A histidine, flanked on its helix by glutamines and lying beside a patch of small nonpolar side chains, was the most distinctive residue of this site on ribose-5-phosphate isomerase B from Actinomycetes. A 64-residue minibinder was modelled against that surface, and a script made replacements in it one at a time, each on the best sequence so far, here called the working design. All structures were computed, and every gain or loss reflects a prediction about the interface, not a measurement of affinity.

The target sequence was: MRVYLGSDHAGFELKQQIIAHLEQSGHQPIDCGAFSYDADDDYPAFCIAAATRTVADPDSLGIVLGGSGNGEQIAANKVPGARCALAWSVETAQLAREHNNAQLIGIGGRMHTVAEALAIVDAFVTTPWSKAPRHQRRIDILAEYERTHQAPPVPGAVG

The starting binder was: MTIKIRTSEDVRRLVRLFQAQAKEQGFETREANSALSAFLEENRELEEYSEEEFAEFLKSYKKR

Computed backbone of the complex, before any changes:
Amino acid sequence: MRVYLGSDHAGFELKQQIIAHLEQSGHQPIDCGAFSYDADDDYPAFCIAAATRTVADPDSLGIVLGGSGNGEQIAANKVPGARCALAWSVETAQLAREHNNAQLIGIGGRMHTVAEALAIVDAFVTTPWSKAPRHQRRIDILAEYERTHQAPPVPGAVG
Amino acid sequence: MTIKIRTSEDVRRLVRLFQAQAKEQGFETREANSALSAFLEENRELEEYSEEEFAEFLKSYKKR
Repeated sequence: MRVYLGSDHAGFELKQQIIAHLEQSGHQPIDCGAFSYDADDDYPAFCIAAATRTVADPDSLGIVLGGSGNGEQIAANKVPGARCALAWSVETAQLAREHNNAQLIGIGGRMHTVAEALAIVDAFVTTPWSKAPRHQRRIDILAEYERTHQAPPVPGAVG
Repeated sequence: MTIKIRTSEDVRRLVRLFQAQAKEQGFETREANSALSAFLEENRELEEYSEEEFAEFLKSYKKR
């Protein structure tokens, strides 16, 4: 599996561990930065680069990392077509794939032990999209809004 | 066998070995990931991990 990764300084160390782990597990991690530790760097450029490449590559996934993962998830979701979930457990990583067809997850480097974060990553990269029609319908609503910037109908607001 | 946690490589080895062990005991990938996560959450502060303790954990986990 090709996996694009982006982080600021707060996620840098964990990103290096995830890269090594993914390589040792037979995946193809691709580092989108930061490429060295810089305590003053800003996460958006690295996260947007990872998300952009993931969306452009249909058979890939992506992981963005920081302190809590919140800002990184927000930044990734600014990329058109990106669906980035925050994963703070194996269960939330599995659901992100199964229910939301998330191409990316955000992980908080300060929120987990390394072992826990690696388990979250494995859950993410090994869990398939379910393709359930109800979940696809909801994804399509998001995509239509993103394309048109027209608010979807609110059930019960007409008639 | 006991895996002592001294370096980041030890952590990566632990995760890979314990996932493989869960699969050898018949866990599907989804359940193996869940079982390992549960074990790690119950044992967060250990400096070493036992394959035997994980094997016993897995027997209990299957009964859930």

In the starting model, the binder's first helix laid V11 and V15 against the patch formed by target H21, V114, A115 and L118. Around them, binder S8, R12, R16 and Q19 made hydrogen bonds along a polar border of target Q17, Q24 and D122. The second helix brought binder T29, R30, N33, S37 and L40 onto a surface made up of target V90, Q94, E98, A115, A123 and T126. In the loop beyond it, binder R44 paired with target E116.

The first design carried Q19→L, in the binder's first helix, and was strongly disfavored by the calculation. The glutamine had rested against target D122 and hydrogen-bonded to it. Leucine is similar in size but cannot make that bond, which may have mattered in this sequence. The variant could not be placed reliably on the target, so the cause stayed uncertain, and the starting binder remained the working design.

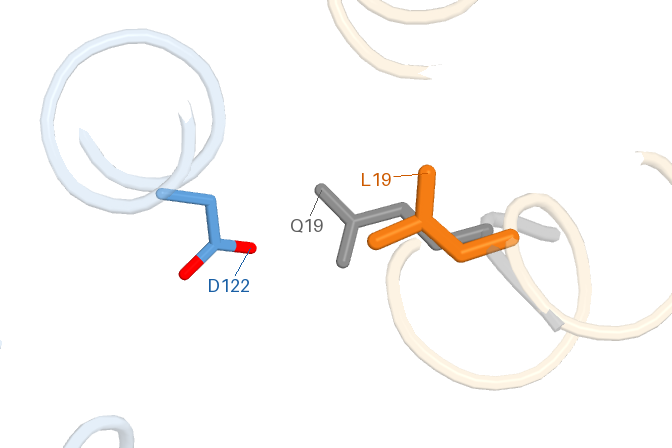
Binder Q19→L is overlaid on the earlier pose beside target D122, with the old side chain in gray, the new one in orange and the target in blue. Only one of the repeated predictions is pictured each time, with dashes for its possible hydrogen bonds; a bond that most other predictions lack is treated as absent in the text.

R16→Y, a turn earlier on the same helix, gave a predicted loss. Binder R16 had lain along target Q24 and formed a hydrogen bond with it, whereas the tyrosine design had no dependable binding geometry. A rigid ring may be less able than a flexible arginine to bring a donor to that amide.

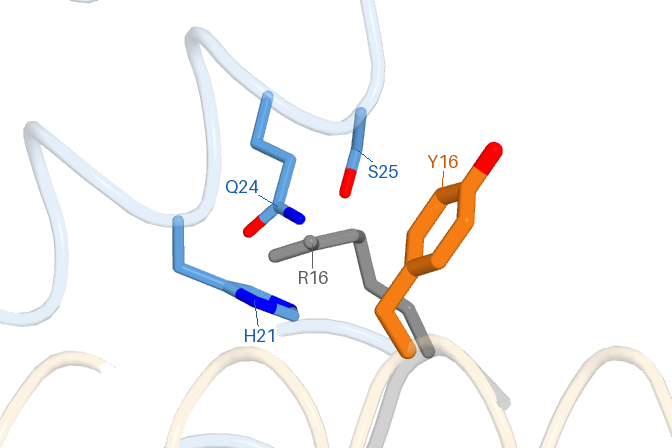
Binder R16→Y is shown with target H21, Q24 and S25.

With V15→R, also in the first helix, the calculation returned a large predicted loss. The valine had nestled among target H21, A115 and L118, and no trustworthy arrangement emerged for the arginine. A long, charged side chain was probably hard to fit into this mostly nonpolar spot, where it would also have to give up water.

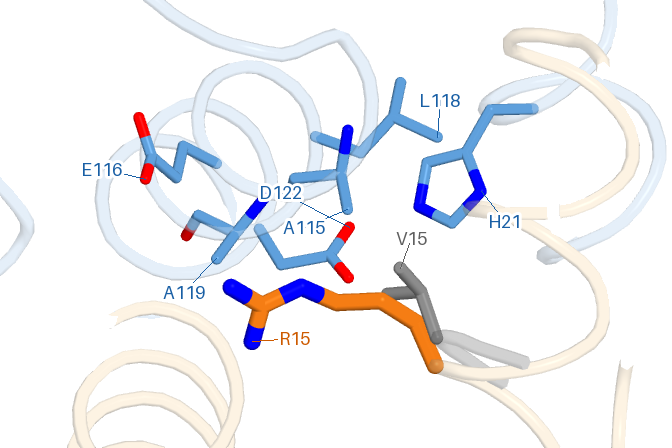
Binder V15→R is superimposed on the earlier pose among target H21, A115, E116, L118, A119 and D122.

T7→E, in the loop leading into the binder's first helix, was strongly favored by the calculation. Neither the threonine nor the glutamate kept up any contact with the target, so the contacts did not explain the result. A negative charge near the start of a helix can stabilize it, and an indirect effect of that kind was one possibility. The replacement was carried forward into the working design.

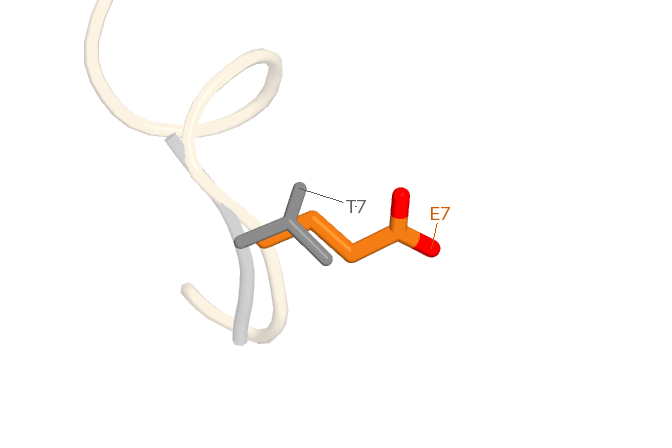
Binder T7→E is shown with no target residue near enough to be drawn.

The charge reversal E45→K, in the loop after the second helix, was disfavored relative to the new working design. Binder E45 had leaned on target T113, while the lysine found no lasting partner on the target. Either the missing contact or the change in charge could have been responsible.

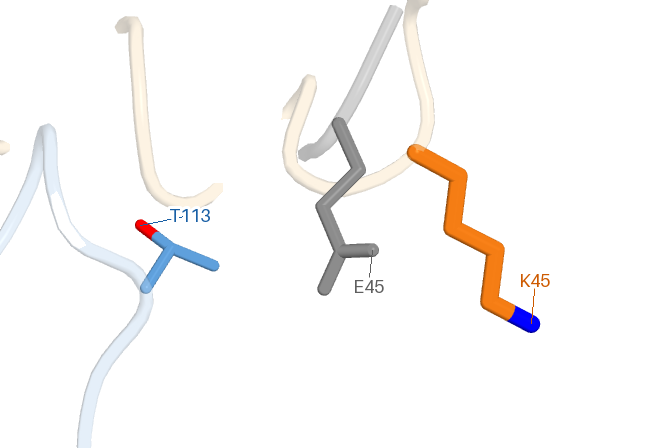
Binder E45→K appears next to target T113.

E45→A, at the same position, also produced a predicted loss. Alanine likewise failed to keep the contact with target T113. Since a neutral side chain and a positive one both fell short, removal of the glutamate seemed a better explanation than anything peculiar to lysine. Binder E45 stayed.

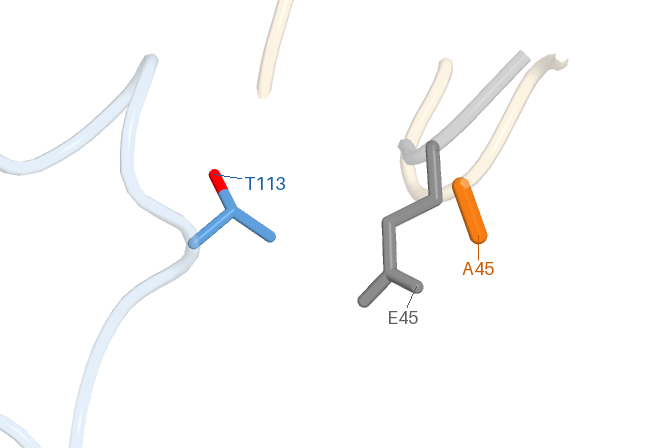
Binder E45→A appears next to target T113.

A design with E41→Y, late in the second helix, came out as a large predicted loss. The glutamate had only grazed target E116, and the tyrosine variant was not docked with any certainty. So faint a contact did not account for the size of the effect, though the bulky ring or the lost charge may have disturbed the binder itself.

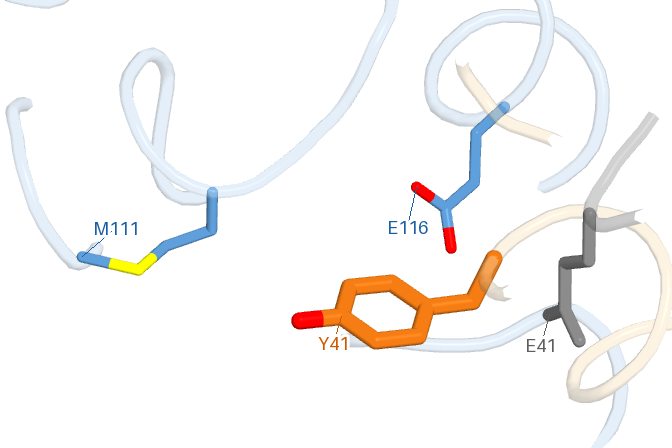
Binder E41→Y is drawn with target M111 and E116.

R30→K, near the start of the second helix, was heavily disfavored. Binder R30 had lain against target Q94, shared a backbone hydrogen bond with it and formed a salt bridge with target E98. Lysine kept the positive charge but none of those contacts. The binder also shifted on the target, and its E9, R12 and R16 lost the hydrogen bonds they had made to target Q24 in the working design. Charge alone was apparently not enough, and the longer reach and broad guanidinium group of arginine may have helped to hold the whole binder in register.

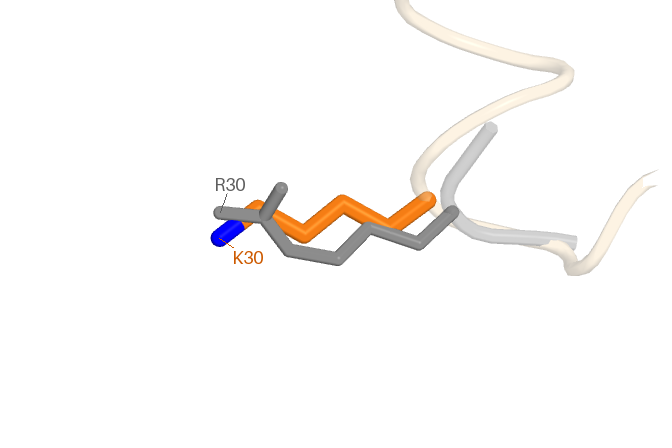
Binder R30→K is shown with the old binder laid onto the new pose and no target residue close enough to draw.

Q19→R, back in the first helix, led to a large predicted loss. An arginine might have been expected to turn the glutamine's hydrogen bond with target D122 into a salt bridge, but the model yielded no convincing complex. The longer side chain may have lacked room there, and a nearby opposite charge was no guarantee of a good fit.

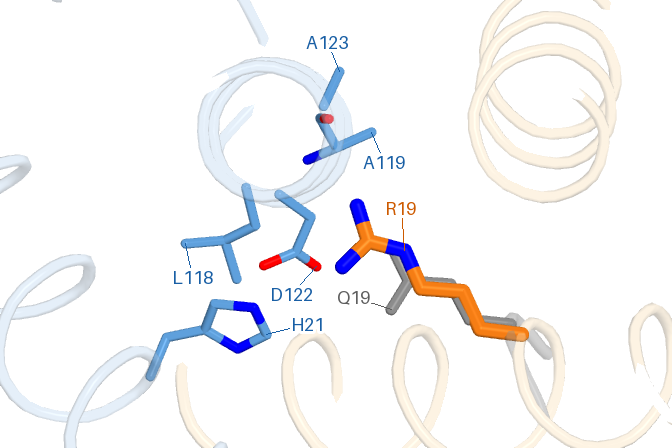
Binder Q19→R is overlaid on the earlier pose with target H21, L118, A119, D122 and A123.

For V11→F, early in the first helix, the predicted loss was again large. Binder V11 had sat against target V114 and A115, and with phenylalanine the binder's position became uncertain. Both side chains are hydrophobic, so size or shape was the likely problem. Short target side chains let a helix approach closely, which can leave little space for a ring.

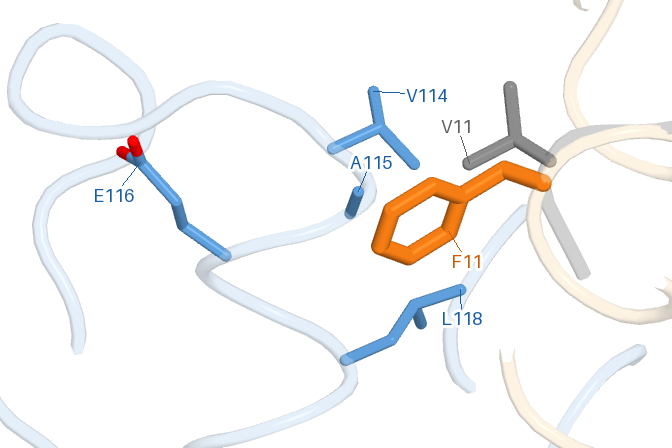
Binder V11→F is set on the earlier pose beside target V114, A115, E116 and L118.

R44→I, in the loop following the second helix, was strongly disfavored by the calculation. The arginine had made a salt bridge with target E116, which a short, uncharged isoleucine cannot do, and the variant had no well-defined placement. Loss of that charge pairing was a plausible cause, although a branched residue could also have altered the loop.

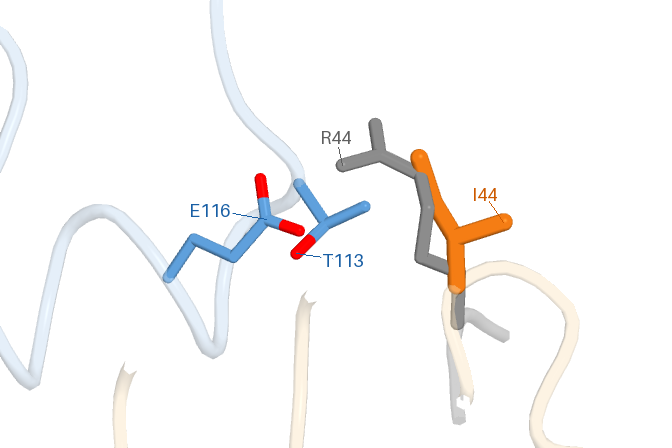
Binder R44→I is superimposed on the earlier pose near target T113 and E116.

The replacement R30→P, in the second helix, brought a large predicted loss. Where the arginine had engaged both target Q94 and target E98, proline merely brushed the former. Proline can also strain a helix, but lysine had fared poorly here too, so the simplest reading was that the position depended on the contacts arginine supplied.

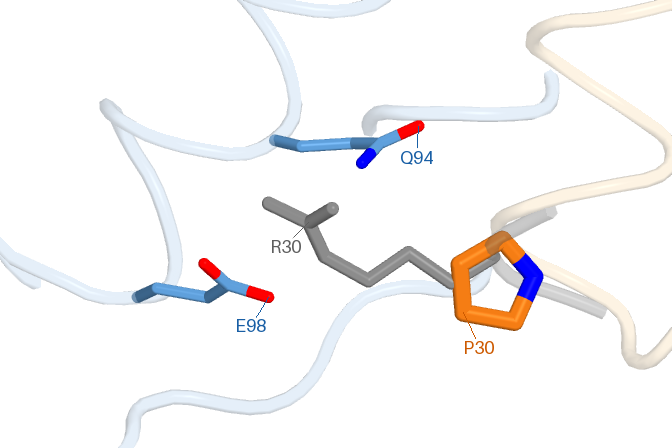
Binder R30→P is shown with target Q94 and E98.

Q19→L, made this time in the working design that carried T7→E, was favored by the calculation. The leucine stayed against target D122 without the glutamine's hydrogen bond. Elsewhere, binder L36 came to rest on target A119, while binder E45 left target T113. A small resettling toward nonpolar packing may have outweighed the lost bond. The same replacement had been a large predicted loss in the starting binder, which differed only at position 7, so its computed effect depended on the surrounding sequence. L19 joined E7 in the working design.

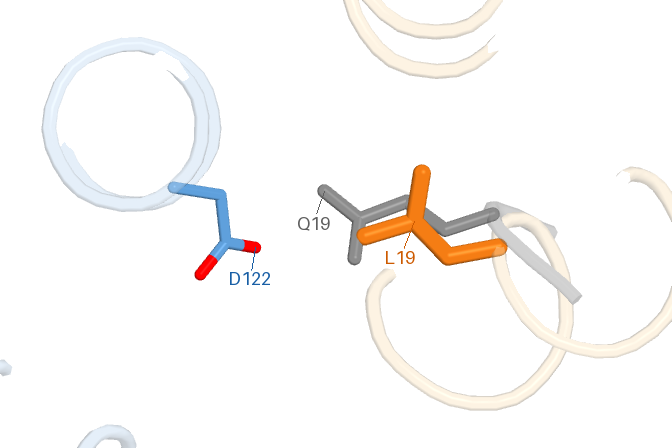
Binder Q19→L is drawn against target D122.

N33→V, in the second helix, registered as a large predicted loss against that design. The asparagine had fitted against target A123 and hydrogen-bonded to target T126. Valine has no polar group to offer the threonine and is branched close to the backbone, and either feature may explain why no reliable binding mode was found.

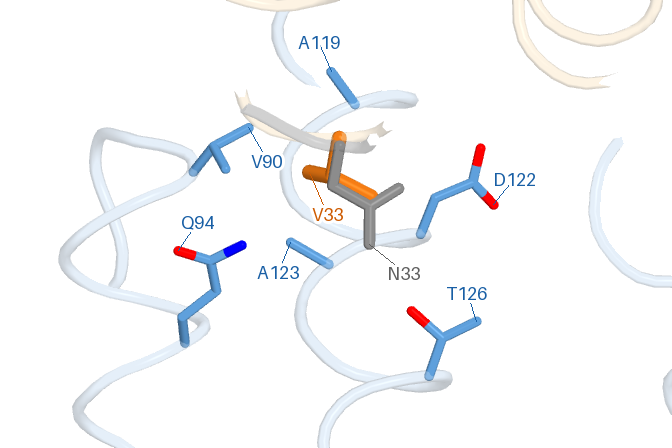
Binder N33→V is overlaid on the earlier pose among target V90, Q94, A119, D122, A123 and T126.

The design carrying N33→L was strongly disfavored as well, and it too could not be positioned with confidence. Leucine suits a helix better than valine does and is closer to asparagine in shape. The shared result therefore suggested that the polar amide, with its bond to target T126, was what this position needed.

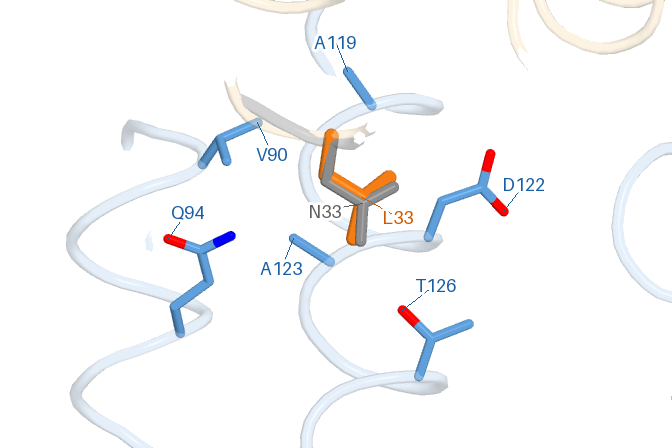
Binder N33→L is set on the earlier pose among target V90, Q94, A119, D122, A123 and T126.

R12→I, in the first helix, resulted in a large predicted loss. Binder R12 had stretched across target A20, H21 and L118 while hydrogen-bonding to target Q17 and Q24. Isoleucine retained only the packing against target A20 and H21, and binder S8 now touched target Q17 without bonding to it. Arginine appeared to serve as both a packing surface and a polar link, and isoleucine could fill only part of the first role. The replacement was not kept.

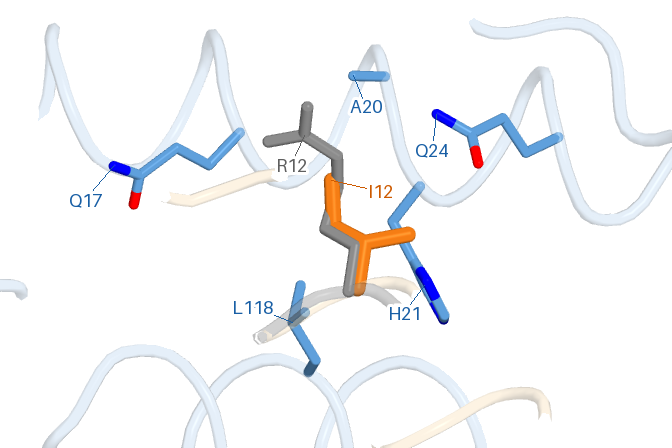
Binder R12→I is shown with target Q17, A20, H21, Q24 and L118.

The best design overall combined T7→E with Q19→L. It represented a large predicted gain over the start, and its interface was modelled with confidence.

Its sequence was: MTIKIRESEDVRRLVRLFLAQAKEQGFETREANSALSAFLEENRELEEYSEEEFAEFLKSYKKR

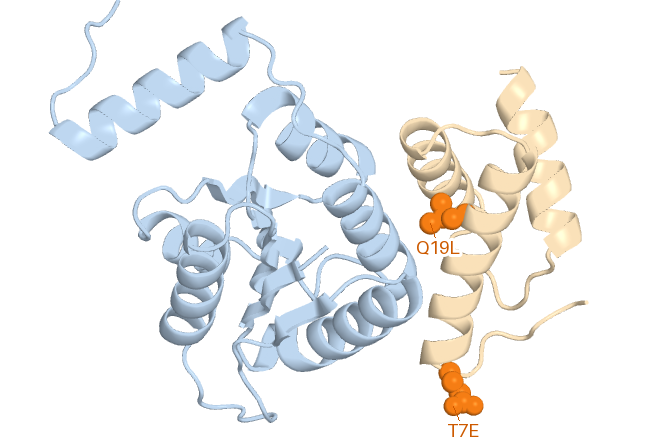
The whole final complex is shown with the target in pale blue, the binder in pale orange and the side chains that differ from the start as orange spheres.

Against this target, the predictions favored a first helix with compact nonpolar side chains at its center and hydrogen-bonding ones around them. Binder V11 and V15 covered the patch of target H21, V114, A115 and L118, while binder R12 and R16 reached the glutamines at its edge, supported by binder S8 on target Q17 and binder E9 on target Q24. Leucine was preferred at binder position 19, against target D122, but only with glutamate at binder position 7, which itself made no steady contact.

On the second helix, the predictions favored arginine at binder position 30 for target Q94 and E98, and asparagine at position 33 for target A123 and T126. Binder T29, L36, S37 and L40 added packing but were never varied. Binder E41, R44 and E45 were each preferred to the replacements tried, although none was among the contacts of the final model. The changes to avoid, by these calculations, were a ring at binder position 11, 16 or 41, arginine at 15 or 19, a purely hydrophobic side chain at 12, 33 or 44, and proline or even lysine at 30.